User: Here are a STAS/SEC14 domain-containing protein from Pseudomonadota and a 72-residue minibinder designed against it.

Target: MIERKIYQDGLLVVTRCSGDLTGDELIRSAHWMIDNYGDVIKPGFCQIFDALDANSEAVTEDDIHRVAHINLNHGHDRLGFSMAILAVKPYPVALAKLHKLLSVAADINVEIFSDIELAYEWLVLNNQCPELQLPDKEAVGY

Starting binder: MRRTSFEDDVRLARILIRILRYGSSMPPEDALRRLDYLRPYVPASGNSDISWLWRYLYGKAERRYEREKRRR

Structure prediction before any mutation:
Amino acid sequence: MIERKIYQDGLLVVTRCSGDLTGDELIRSAHWMIDNYGDVIKPGFCQIFDALDANSEAVTEDDIHRVAHINLNHGHDRLGFSMAILAVKPYPVALAKLHKLLSVAADINVEIFSDIELAYEWLVLNNQCPELQLPDKEAVGY
Amino acid sequence: MRRTSFEDDVRLARILIRILRYGSSMPPEDALRRLDYLRPYVPASGNSDISWLWRYLYGKAERRYEREKRRR
Repeated sequence: MIERKIYQDGLLVVTRCSGDLTGDELIRSAHWMIDNYGDVIKPGFCQIFDALDANSEAVTEDDIHRVAHINLNHGHDRLGFSMAILAVKPYPVALAKLHKLLSVAADINVEIFSDIELAYEWLVLNNQCPELQLPDKEAVGY
Repeated sequence: MRRTSFEDDVRLARILIRILRYGSSMPPEDALRRLDYLRPYVPASGNSDISWLWRYLYGKAERRYEREKRRR
């Protein structure tokens, strides 16, 4: 299951995965982000993509490639953004690293972290929106 | 060493992920042989994400090989 919460008027998106995560859920989430860019989601936004509590066994490398293809086909219509992925188990980390590799062409700056504190530090230094004031991590559920 | 293209890096990453997902179902000797065949294509940088994945898989297969060898 994928749940999204929007903070800072669309400049911070916190996406949380739980239960048995599927490739179809990831593909639908990618389309939702594209469809809502420029309205709900603002140019230069940051994303936290939290996969720590999800079972990623049903997700394949082909699913990640399809997500990246969606992002690439629509990437010229938006500014780049920064995405911090939370993952610890080797398989979701490997999937996330494939996503990072493929995201360069779509101007998505991706990095993988084991915990929220490292992700927050990285987003502070690497966001593309100087007006973004990242809320305290407790205010976004960490 | 040889520079890899973006497409070669993507292909290699996908192969390594499939080994990670399915590699426990093959004999560790076969996993090591496959990974050895792939070694020339792994970027020379120790910090690359592909290099990390290759080293992780190789170590896992080696530990499995040593465990199974001791059962003789």

How does the binder sit?

Model: It uses two helices. On its first, F6 and V10 lie against target L101 and L102, I17 against E61, A94, L95 and L98, and L20 and R21 against Y91, while R14 and R18 form salt bridges to D62 and E61. On its third, D49 pairs with target K97 and K100, and W52, L53 and Y56 cover the stretch from P90 to K97. Every structure and binding outcome here is predicted, not measured.

User: The first round combines D9E and I50L. Binder D9 grazes target L101, and I50 has no steady contact. Is this worth pursuing for binding?

Model: No, predicted binding is far worse. E9 rests on L101, L50 stays unengaged, and binder R21 gains a hydrogen bond to the backbone of target V59. These contacts don't explain the loss, and the starting design remains the baseline.

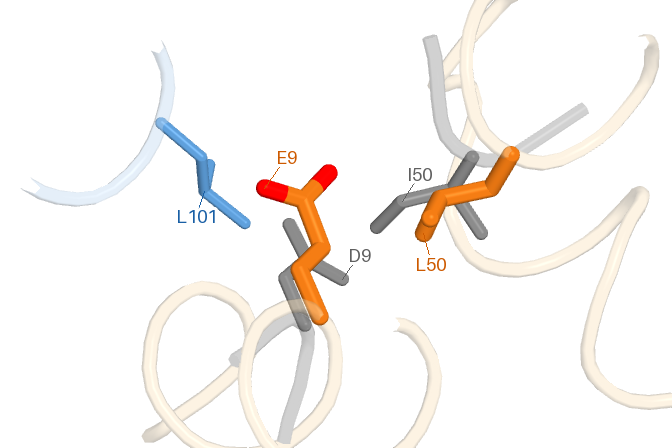
D9E and I50L with target L101; in close-ups, old side chains are gray, new ones orange and target residues blue. Here and below, any dashes link polar atoms that lie close in one sampled model; the discussion ignores those that don't recur across predictions.

User: Next come R14S and I17V. R14 touches target E61, H65 and L98 and pairs with D62; I17 touches E61, A94, L95 and L98. Would one anticipate weaker binding?

Model: No, the prediction improves, and both mutations enter the baseline. S14 gives up the salt bridge but hydrogen-bonds to H65, and V17 keeps all but L95. Smaller side chains may let the helix settle more comfortably, though this round can't apportion the credit.

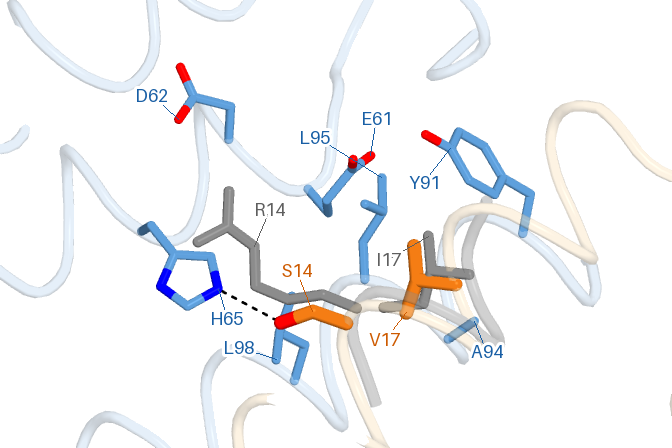
R14S and I17V with target E61, D62, H65, A94, L95 and L98.

User: S14H replaces the serine bonded to target H65. Any binding penalty?

Model: Yes, a large predicted one. H14 still bonds to H65 and also touches E61, so the ring's bulk may be the trouble.

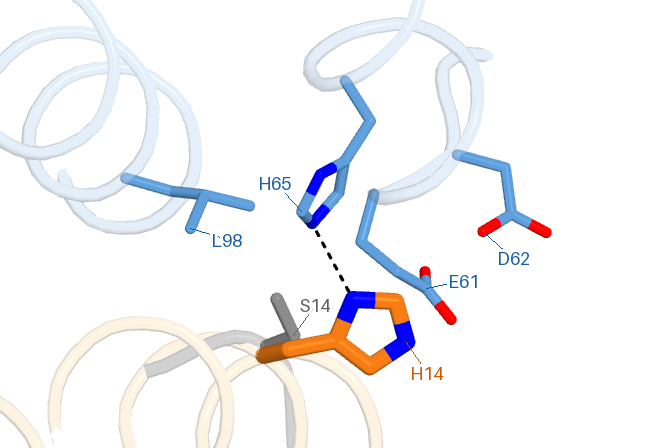
S14H with target E61, D62, H65 and L98.

User: Binder R21 hydrogen-bonds to target Y91 and the backbone of E57, and also leans on Y91. True or false: R21W binds less tightly than the baseline.

Model: True, far less tightly in the prediction. W21 touches E57, A58 and Y91 but makes neither hydrogen bond. Arginine's long reach and multiple donors probably suit this loop better.

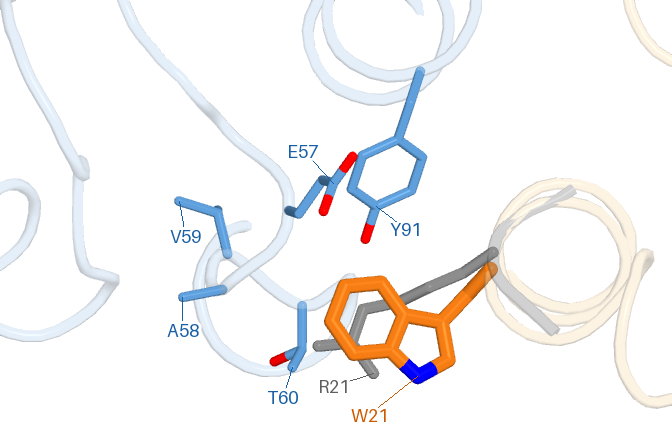
R21W with target E57, A58, V59, T60 and Y91.

User: Binder F6 rests on target L101. Is F6T worth pursuing?

Model: No, it is predicted to bind worse. T6 hardly reaches L101, so the leucine likely loses useful hydrophobic cover.

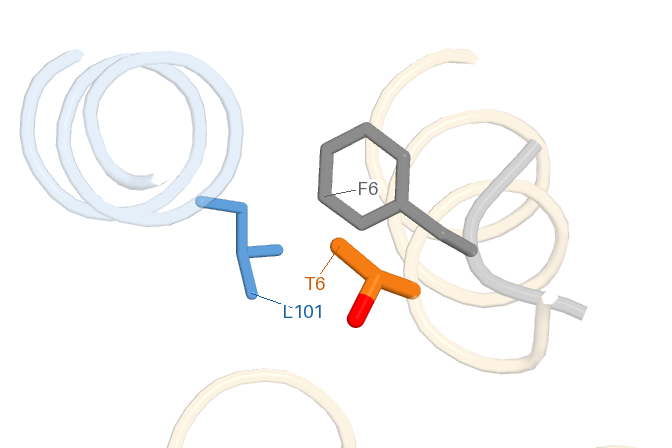
F6T with target L101.

User: Binder V10 sits against target L101 and L102. Would one expect V10Y to weaken binding?

Model: Yes, much weaker binding is expected. Y10 keeps L102 but trades L101 for H65, suggesting the ring is too long for valine's spot.

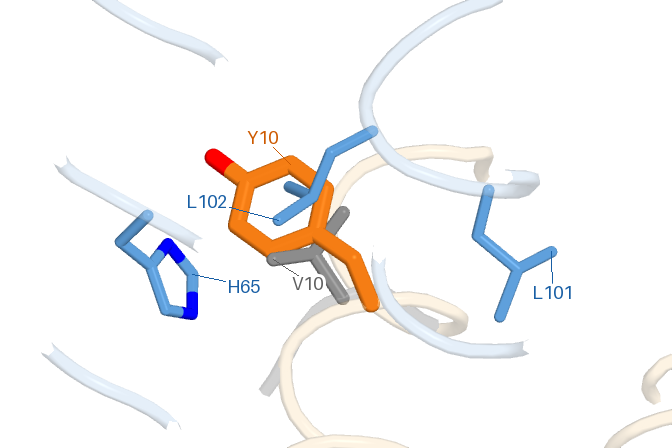
V10Y with target H65, L101 and L102.

User: Now R18T with Y56F. R18 forms a salt bridge with target E61, and Y56 lies on P90. Any penalty?

Model: Yes, a large computed one. T18 only brushes E61, while F56 stays on P90. The lost charge pair is the likelier cause, but this round doesn't separate the two.

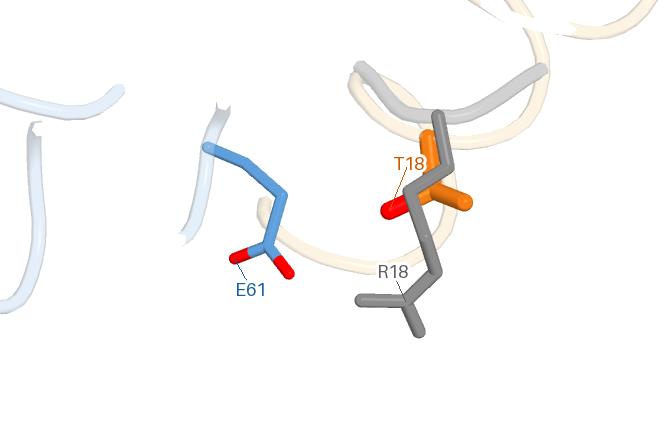
R18T with target E61.

User: R21P replaces the arginine that bonds to target E57 and Y91. True or false: it binds less tightly.

Model: True, the prediction is far worse and yields no reliable binding arrangement. Proline cannot donate those hydrogen bonds and may also distort the helix.

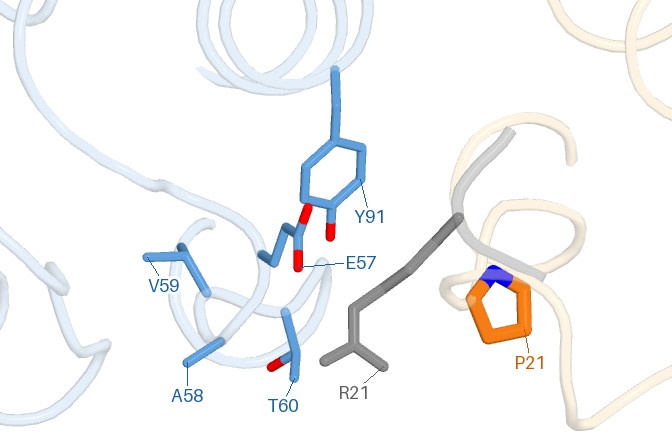
R21P with target E57, A58, V59, T60 and Y91.

User: Binder N47, in a loop, just grazes target L101. Is N47Y worth pursuing?

Model: No, modelled binding is far worse. Y47 finds no lasting partner on the target, and the contacts don't account for so large a drop.

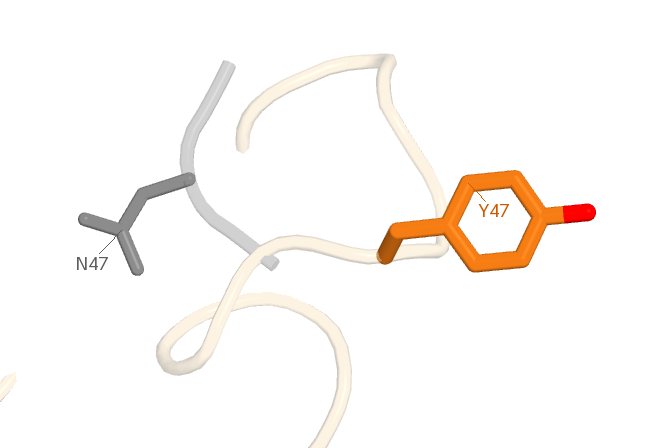
N47Y, with the old binder laid onto the new pose and no target residue close enough to draw.

User: R21Y puts a ring with a hydroxyl where arginine bonds to target E57 and Y91. Would one anticipate weaker binding?

Model: Yes, far weaker binding is predicted. Y21 lies against Y91 but restores neither hydrogen bond, so its hydroxyl seems a poor substitute for arginine's tip.

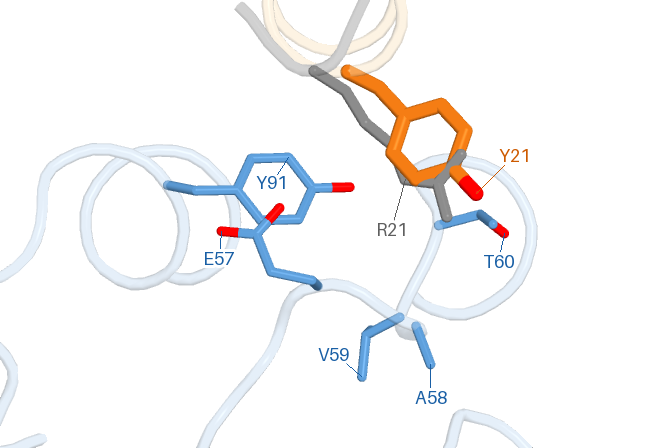
R21Y with target E57, A58, V59, T60 and Y91.

User: Any penalty from R18T alone, replacing the arginine paired with target E61?

Model: Yes, a large predicted one. Short, uncharged T18 scarcely meets E61, which points to the salt bridge as important. This mutation could explain the earlier pair's loss by itself, leaving the effect of Y56F unknown.

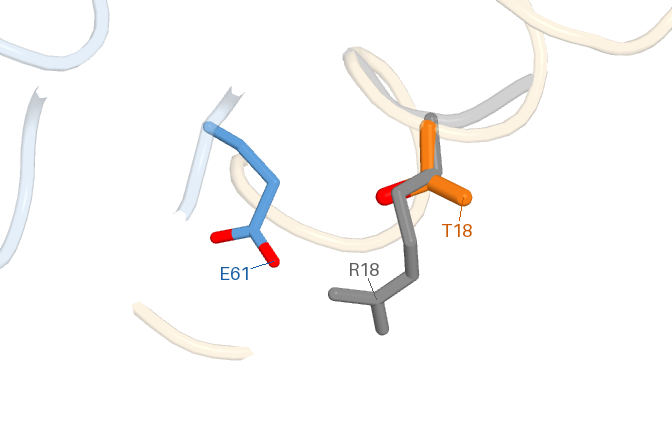
R18T with target E61.

User: True or false: R21F, in place of the arginine's bonds to target E57 and Y91, binds less tightly.

Model: True, by a wide computed margin. F21 touches T60 and Y91 without hydrogen bonding. As with the other aromatics, ring packing apparently cannot replace those polar contacts.

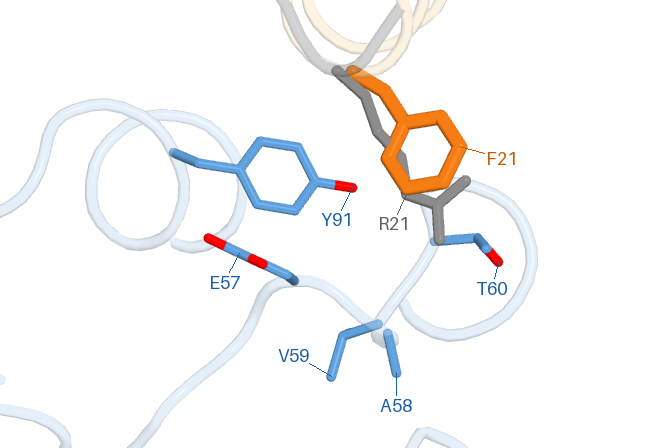
R21F with target E57, A58, V59, T60 and Y91.

User: What about R21Y with I50E? R21 holds target E57 and Y91, while I50 skims L101 in this baseline. Worth pursuing?

Model: No, predicted binding is far worse, and the binder has no dependable placement. R21Y is already costly alone, so the share due to I50E is unclear.

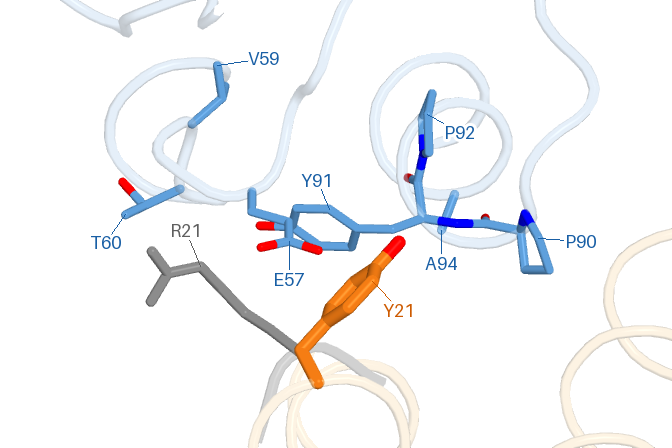
R21Y, with the variant laid onto the earlier design's pose, near target E57, V59, T60, P90 and Y91.

User: Binder L20 rests against target Y91. Would one expect L20I to bind less well?

Model: Yes, weaker binding is expected. I20 still meets Y91, and binder W52 gains contact with P90, so the contacts offer no clear cause. Isoleucine's branch near the backbone may fit less well.

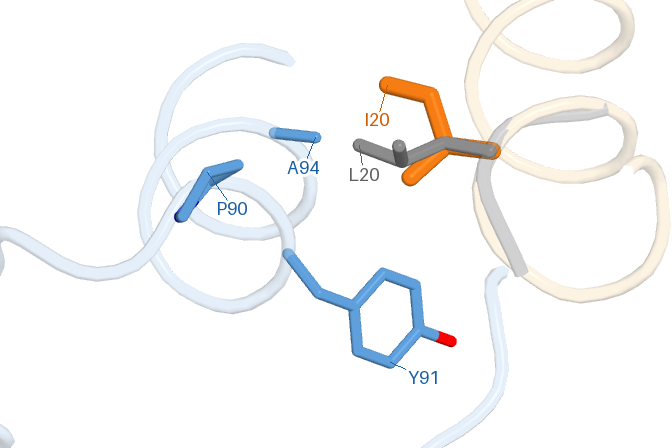
L20I with target P90, Y91 and A94.

User: Y56G removes the ring lying on target P90. Any penalty?

Model: Yes, a large one in the prediction. G56 has no lasting target contact. Uncovering P90 probably hurts, and glycine may also loosen the helix.

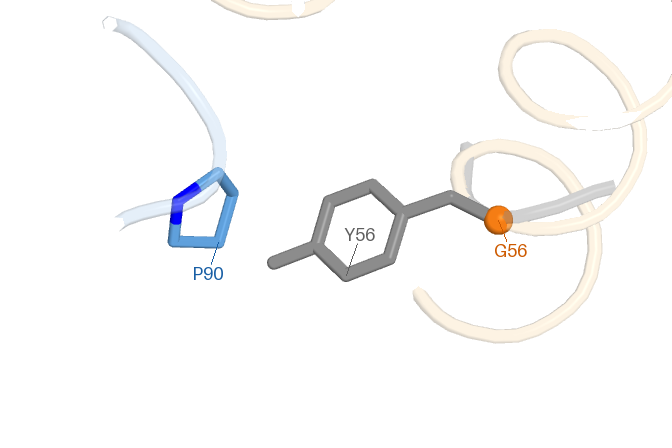
Y56G with target P90.

User: Binder L53 covers target A94. True or false: L53D binds less tightly.

Model: True, it is predicted to be far weaker, with no trustworthy bound structure. Burying a carboxylate against alanine's methyl group would likely be costly.

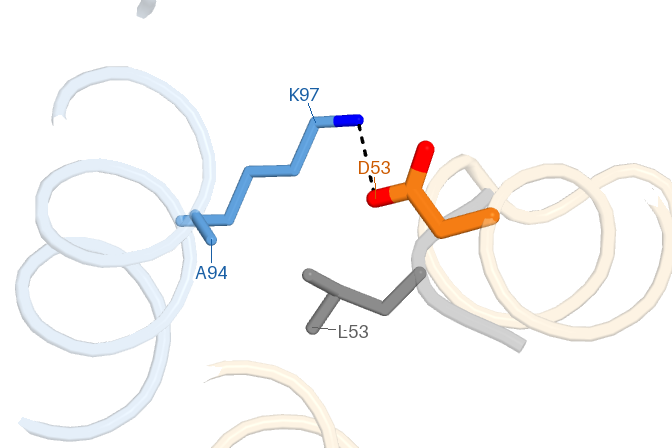
L53D with target A94 and K97.

User: V17I restores the original residue where valine touches target E61, A94 and L98. Is it worth pursuing?

Model: No, computed binding is far worse, even though I17 keeps those contacts and regains L95. The extra carbon may crowd the site. This isolates valine's advantage when S14 is present, but doesn't show what R14S contributes.

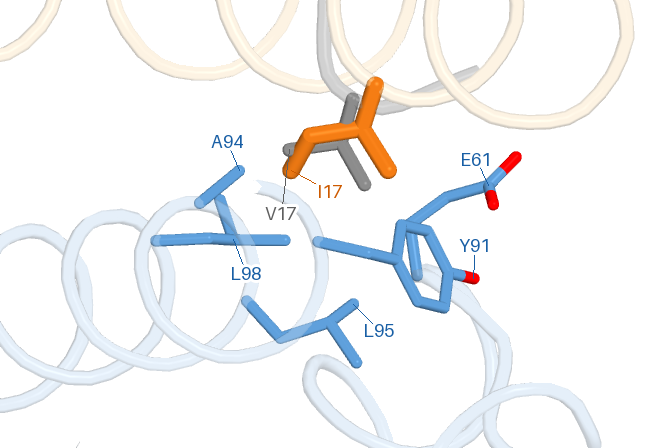
V17I with target E61, Y91, A94, L95 and L98.

User: Next, D49W and W52V. D49 forms salt bridges with target K97 and K100, and W52 lies on V93 and K97. Would one anticipate weaker binding?

Model: Yes, the prediction is weaker. W49 touches K97 and L98 without the salt bridges, and V52 has no steady contact. Binder L53 and Y56 also lose A94 and P90, suggesting that the third helix shifts. Neither mutation can be blamed alone.

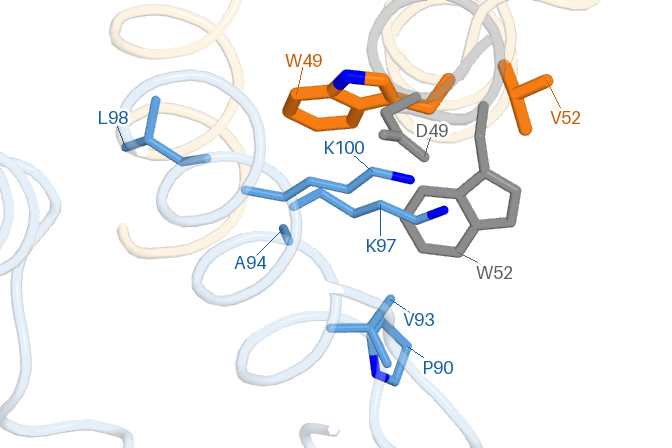
D49W and W52V with target P90, V93, A94, K97, L98 and K100.

User: Binder R55, on the third helix, has no lasting target contact. Any penalty from R55N?

Model: None; it's a predicted bonus, and R55N joins the baseline. N55 makes no steady contact either, so the interface doesn't explain the gain. Removing a positive charge from this arginine-rich binder might help indirectly.

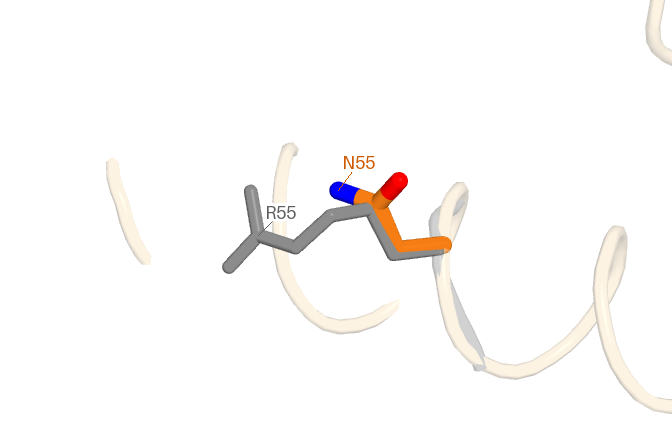
R55N, with no target residue close enough to draw.

User: Which design is best overall?

Model: The one carrying R14S, I17V and R55N. It is predicted to bind far better than the start, with a confidently modelled interface.

Final binder: MRRTSFEDDVRLASILVRILRYGSSMPPEDALRRLDYLRPYVPASGNSDISWLWNYLYGKAERRYEREKRRR

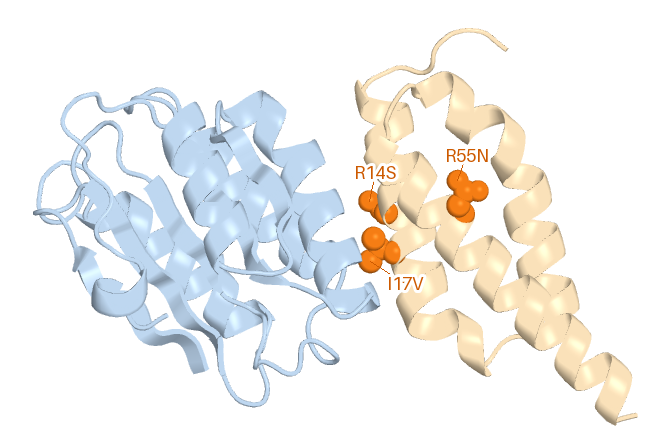
The final complex, with the target pale blue, the binder pale orange and side chains that differ from the start as orange spheres.

User: So what does this target want from a binder?

Model: The predictions favor a closely fitted hydrophobic center with polar anchors around it. On the binder's first helix, that means F6 and compact V10 against target L101 and L102, V17 against A94 and L98, and L20 against Y91. Small S14 bonds to target H65, R18 pairs with E61, and R21 bonds to Y91 and the E57 backbone.

On the third helix, they favor hydrophobic L53 over target A94, a ring at 56 over P90, and asparagine over arginine at 55. D49 beside target K97 and K100 and W52 on V93 and K97 look worth keeping, though they are only tested together.

They disfavor extra bulk at binder positions 10, 14 and 17, aromatics or proline at 21, a negative charge at 53, and cutting back the side chains at 6, 18 or 56. Added contacts alone are a poor guide to predicted binding here.